Researcher: What surface does the binder cover on this XRE-family transcriptional regulator from Haliangium ochraceum?

Modeller: A patch of helices and adjoining loops, mixing hydrophobic and charged side chains. Every structure and binding change here is computed, not measured.

Researcher: The target sequence is: MSRELATTIGNAVRDGRKAFGLTQEQAAERLDICVDYYGRVERGIAIPSVSMLRRLAVAFGLDGNVLLGLSDADLDTSA

The starting nanobody, numbered sequentially along its chain, is: QVQLVESGGGSVQPGESLRLSCQASGRTFSIPVMAWYRQAPGKQRELVARINNVGLINYGDSAWGRFTISRDNTRNTVYLQMTSLNVEDTAVYYCNGIKYLTGGGSGIEEYWGRGTQVTVSS

This is the structural model for those sequences.
Amino acid sequence: MSRELATTIGNAVRDGRKAFGLTQEQAAERLDICVDYYGRVERGIAIPSVSMLRRLAVAFGLDGNVLLGLSDADLDTSA
Amino acid sequence: QVQLVESGGGSVQPGESLRLSCQASGRTFSIPVMAWYRQAPGKQRELVARINNVGLINYGDSAWGRFTISRDNTRNTVYLQMTSLNVEDTAVYYCNGIKYLTGGGSGIEEYWGRGTQVTVSS
Repeated sequence: MSRELATTIGNAVRDGRKAFGLTQEQAAERLDICVDYYGRVERGIAIPSVSMLRRLAVAFGLDGNVLLGLSDADLDTSA
Repeated sequence: QVQLVESGGGSVQPGESLRLSCQASGRTFSIPVMAWYRQAPGKQRELVARINNVGLINYGDSAWGRFTISRDNTRNTVYLQMTSLNVEDTAVYYCNGIKYLTGGGSGIEEYWGRGTQVTVSS
């Protein structure tokens, strides 16, 4: 559970960084955190706090469904 | 799906300015990352400028200092203000949009416009 979630968050964060054309160092600098910690988040090794997760989402324009890996099937209860 | 439609291209003389617009149409929503690329005849397509939905900007080398990207999220529109144009800026300018995919999977969905021609000649 937490390993799968950590990987899901890390993948979404990496996609956000790459979509904006940043290196990990540039992303870490913009977030004022060390690049080693940032890299561990992307690799699914570190699970960010709720506060840090919000900062990541704002920095890259990610929405919560993407960060949590929720599919349309997970969210579609009306079909 | 999403369609991107560029406008504002045309022919101008060196030193003049142009403003390009790109409107996202189809299902209304904010596109997280929008960008301008350009391709001159016989050259590879290159990044001009990129902007995300909170206003973070990344300029390509050839555009920095002369071009300004901006966006209006309520209209799903991105603009490129080009100043001090020169002959080397002659190209087809393409709008690009990136949407993040949901569903436990990483990945992106990328959209391209048909392009608008900018010609700078004396």

What do the binder substitutions N52Y, N53T and G104H do?

Modeller: These CDR2 and CDR3 residues have no assignable contacts, since the starting nanobody cannot be placed reliably. The design is predicted to diminish binding. Its placement is just as uncertain, so contacts offer no explanation.

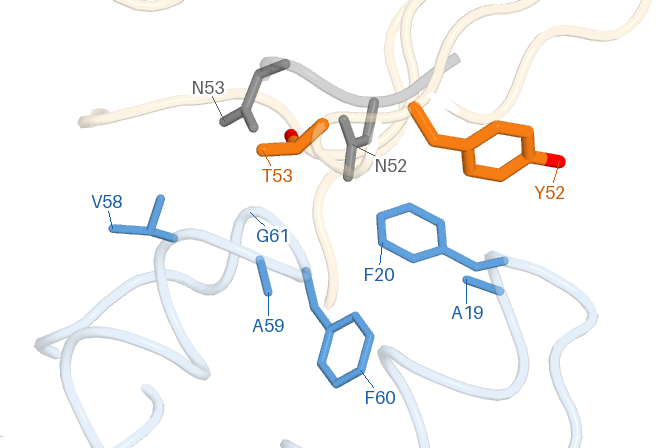
N52Y and N53T with target A19, F20 and V58 to G61, showing old side chains in gray, new ones in orange and target residues in blue. Throughout, dashed lines are the polar contacts of just the one model drawn; the text goes by what most predictions agree on, which may be fewer bonds.

Researcher: What about P32N in CDR1, with V54F and N58D in CDR2?

Modeller: Again the old contacts are unknown. This design is predicted to boost binding greatly and becomes the parent. N32 hydrogen-bonds to target D63 and the G61 backbone, F54 rests against target A57, V58 and G61, and D58 forms a salt bridge with target R30. Polar pairing and aromatic burial plausibly anchor the binder, though their shares cannot be separated.

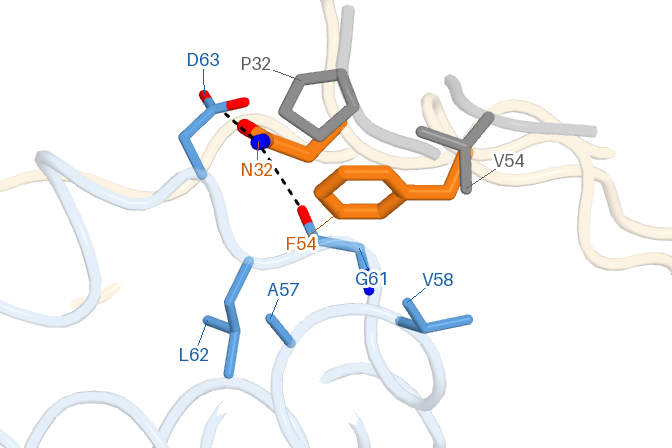
V54F and P32N with target A57, V58 and G61 to D63, the old binder laid onto the new pose.

Researcher: And L56E with Y100N?

Modeller: L56 contacts target A59. Y100, in CDR3, lies against target D15, G16, A19, F60, G61, L62 and V66, and hydrogen-bonds to the F60 backbone. The pair is predicted to diminish binding sharply, leaving no dependable pose. Asparagine probably cannot fill the ring's space.

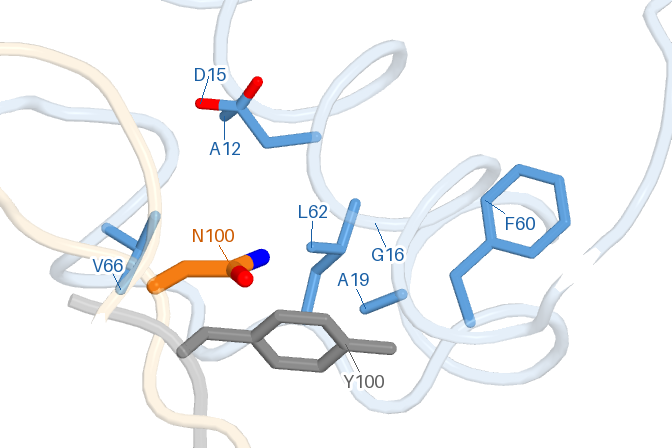
Y100N with target D15, G16, A19, F60, L62 and V66.

Researcher: How do R50Q and D58Q fare?

Modeller: In CDR2, R50 touches target F20 and sits near the similarly charged R30, which D58 bridges. Predicted binding diminishes greatly, and placement becomes uncertain. Losing the salt bridge and the F20 contact may outweigh any relief from repulsion.

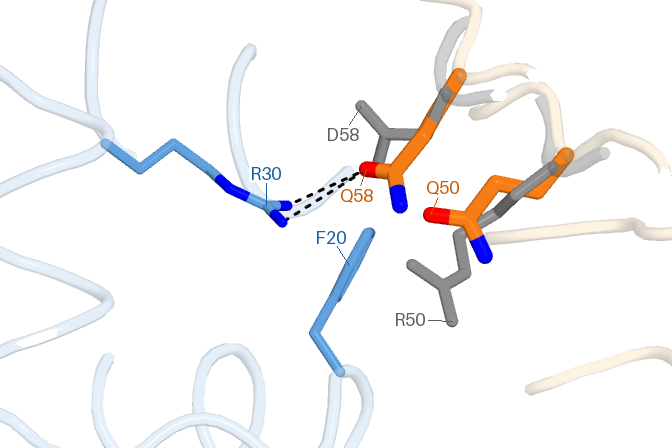
D58Q and R50Q with target F20 and R30.

Researcher: What happens with N52T and L56K?

Modeller: N52 touches target G61 and hydrogen-bonds to the V58 backbone, while L56 meets target A59. Together they are predicted to boost binding, giving a new parent. T52 keeps G61 without the hydrogen bond, and K56 keeps A59 but brings positive charge near target R30. These contacts do not explain the gain.

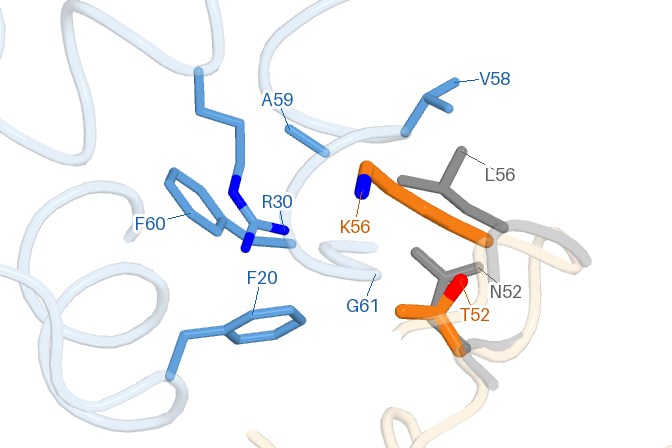
N52T and L56K with target F20, R30 and V58 to G61.

Researcher: Suppose we take N32R, T52H and F54H?

Modeller: N32 bonds to target G61 and D63, T52 touches G61, and F54 covers target A57, V58 and G61 to D63. The combination is predicted to diminish binding severely, with no settled pose. Larger residues may crowd target G61, and histidine offers less hydrophobic surface than phenylalanine.

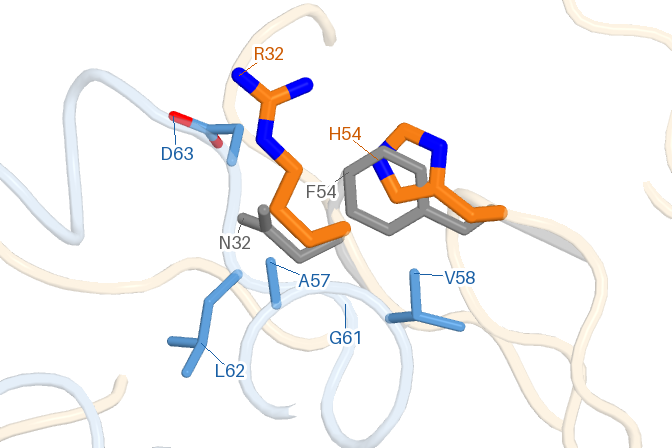
F54H and N32R with target A57, V58 and G61 to D63, the variant laid onto the parent's pose.

Researcher: And R50L, T52M and Y100H?

Modeller: R50 meets target F20, T52 meets G61, and Y100 spans the patch around target A19 and L62. This set is predicted to diminish binding greatly, and the binder cannot be placed reliably. Histidine may lack tyrosine's reach, although the other substitutions could contribute.

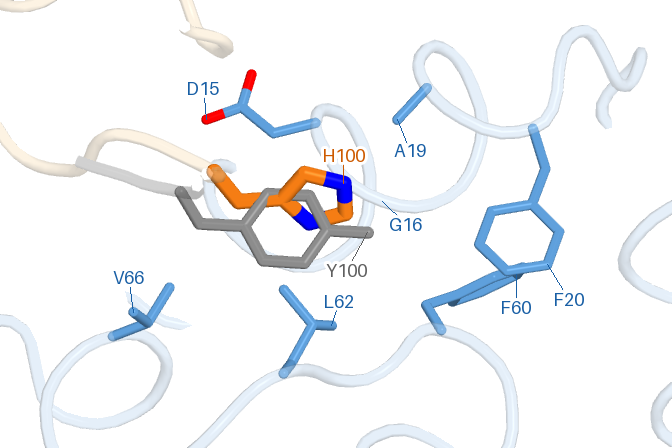
Y100H with target D15, A19, F20, F60, L62 and V66, the variant laid onto the parent's pose.

Researcher: What about T102G and G103Y in CDR3?

Modeller: T102 contacts target V66 and hydrogen-bonds to the L70 backbone, while G103 grazes target G69 to S71. The prediction is diminished binding. G102 only brushes V66, Y103 leans on G69, and binder K99 gains a salt bridge to target D63. Those additions apparently fail to replace threonine's grip.

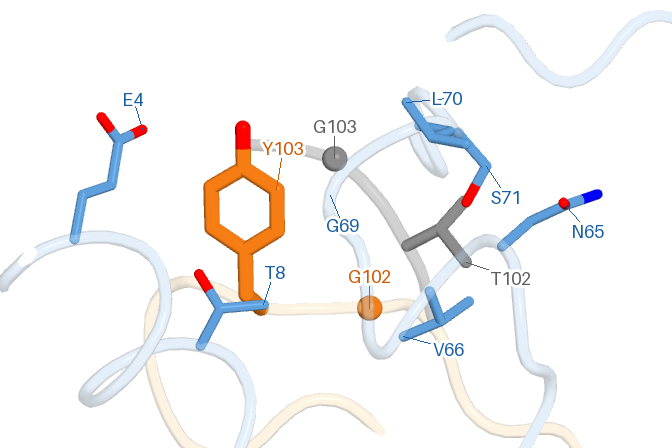
T102G and G103Y with target N65, V66 and G69 to S71.

Researcher: How about V33N and G103D?

Modeller: V33, in CDR1, sits against target F20, and G103 skims the target loop around L70. These are predicted to diminish binding. N33 hydrogen-bonds to the target F60 backbone, and D103 makes no lasting contact. Giving up hydrophobic contact or glycine's flexibility could be responsible.

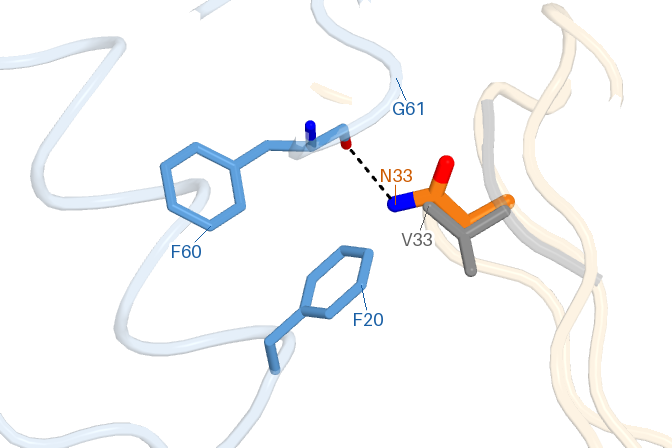
V33N with target F20, F60 and G61.

Researcher: And N32V, D58Y and L101I?

Modeller: N32 bonds to target G61 and D63, D58 pairs with target R30, and L101 grazes target V66. Binding is predicted to diminish substantially. V32 merely touches G61, and I101 still grazes V66. Y58 contacts target F20 and R30 and bonds to the A59 backbone, but that probably cannot offset the lost salt bridge and N32 hydrogen bonds. Binder N53 and I98 also lose contacts.

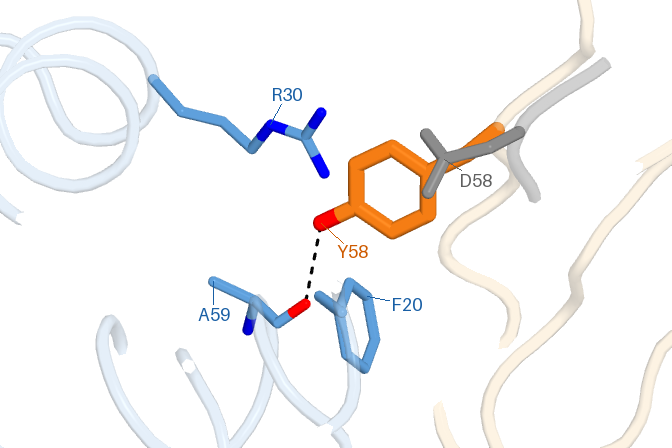
D58Y with target F20, R30 and A59.

Researcher: What do F54V, K56I and Y100V do?

Modeller: F54 and Y100 both cover the target around G61 and L62, and K56 touches target A59 near R30. The design is predicted to diminish binding heavily and has no reliable pose. Valines likely leave gaps where the rings lie.

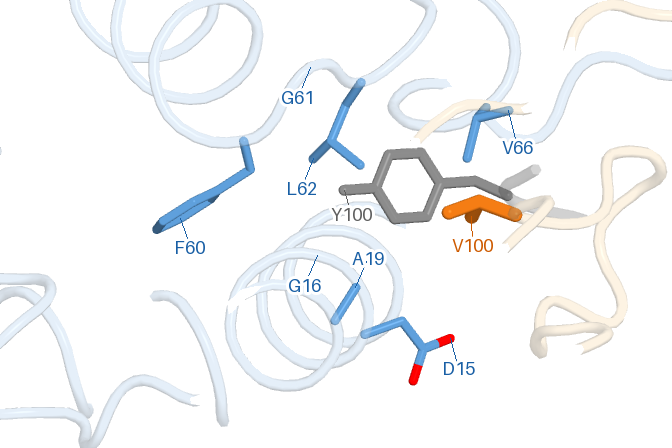
Y100V with target D15, G16, A19, F60 to L62 and V66.

Researcher: What about I108L alone?

Modeller: I108, in CDR3, only brushes target D15. Predicted binding is essentially unchanged, so the parent stays. L108 reaches target A19, apparently too modest a contact to matter here.

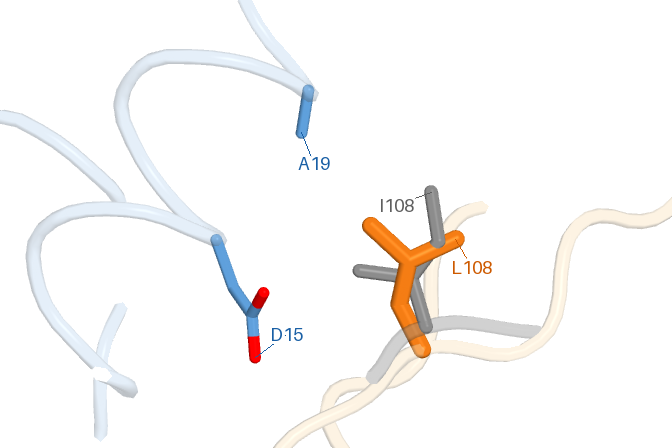
I108L with target D15 and A19.

Researcher: And G105R?

Modeller: G105, also in CDR3, has no persistent target contact. The substitution is predicted to boost binding and is carried forward. R105 has none either, but binder G103 gains a backbone-to-backbone hydrogen bond with target L70. Replacing a flexible glycine may settle the loop.

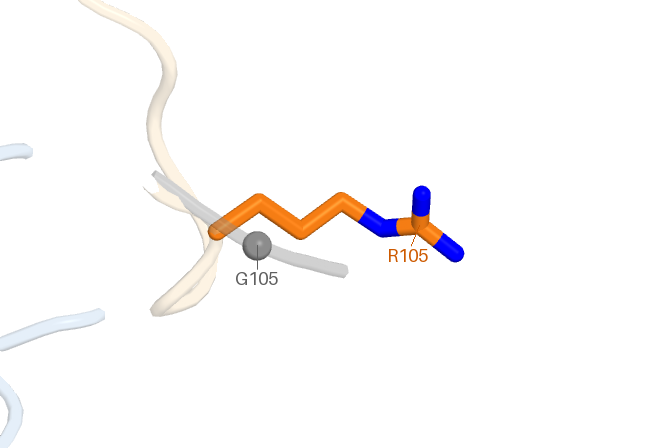
G105R, with no target residue close enough to draw.

Researcher: How do T102F and S106A fare?

Modeller: In this parent, T102 touches target N65, and S106 grazes target N11 and D15. A large drop in binding is predicted. A106 keeps those light contacts, while F102 spreads across target N65, V66, L70, S71, D72 and L75. The contacts leave this unexplained, though a bulky ring may suit that partly polar surface poorly.

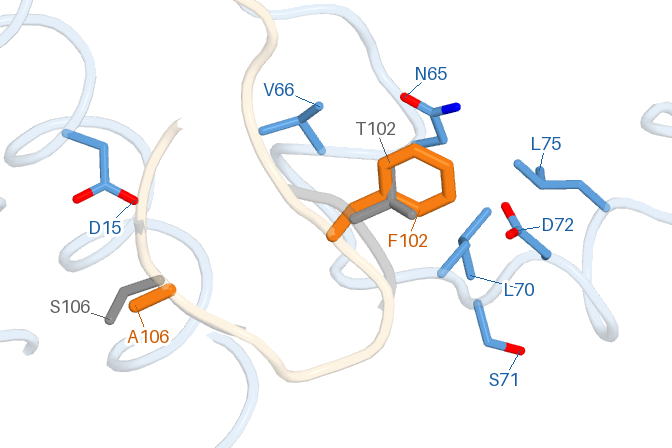
T102F and S106A with target D15, N65, V66, L70 to D72 and L75.

Researcher: What about K56R, D58P and I108R?

Modeller: K56 lies near target R30, D58 bridges it, and I108 brushes target D15. These are predicted to diminish binding greatly. The pose changes, with R108 forming a salt bridge to D15 while R56 and P58 make no stable contact. Proline removes the acid and may distort the backbone.

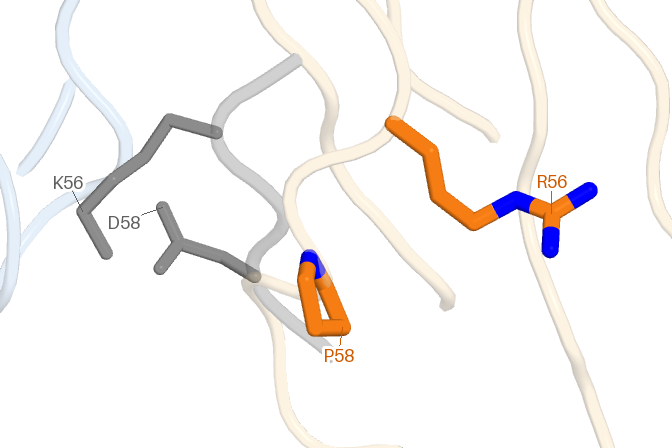
D58P and K56R, the old binder laid onto the new pose, with no target residue close enough to draw.

Researcher: And N53L with I108L?

Modeller: N53, in CDR2, rests on target G61, and I108 brushes target D15. The pair is predicted to boost binding and is kept. L53 grazes target G61 and D63, L108 meets A19, and binder F54 loses target V58. Since I108L alone was neutral on an earlier parent, N53L or the combination probably matters, but the contacts do not show why.

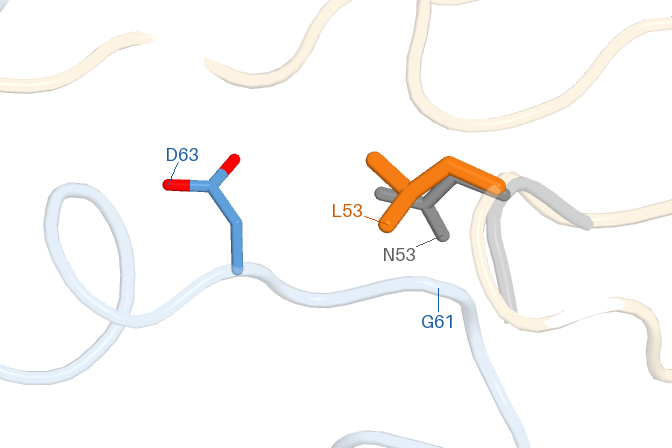
N53L with target G61 and D63.

Researcher: Which design is best overall?

Modeller: That one, carrying P32N, N52T, N53L, V54F, L56K, N58D, G105R and I108L. It has a confidently modelled interface and is predicted to bind far better than the start.

Its sequence is: QVQLVESGGGSVQPGESLRLSCQASGRTFSINVMAWYRQAPGKQRELVARITLFGKIDYGDSAWGRFTISRDNTRNTVYLQMTSLNVEDTAVYYCNGIKYLTGGRSGLEEYWGRGTQVTVSS

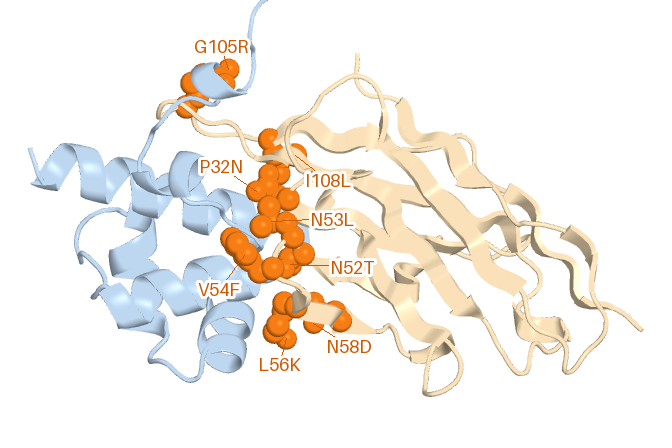
The final complex, with the target pale blue, the binder pale orange and side chains differing from the start as orange spheres.

Researcher: So what does this target want from a binder?

Modeller: The predictions favor large aromatics at binder 54 and 100, flanking target G61 and L62, asparagine at 32 bonding to target G61 and D63, and an acid at 58 facing target R30. Binder V33 and R50 cover target F20, I98 and L108 meet target A19, and compact threonines suit 52 and 102. Arginine at 105 seems to help indirectly, with G103 bonding to the target backbone.

They disfavor shrinking the aromatics, removing the acid, or swapping T102 for glycine or phenylalanine, even when new contacts appear. Most of these substitutions come in groups, so each position's role remains an inference.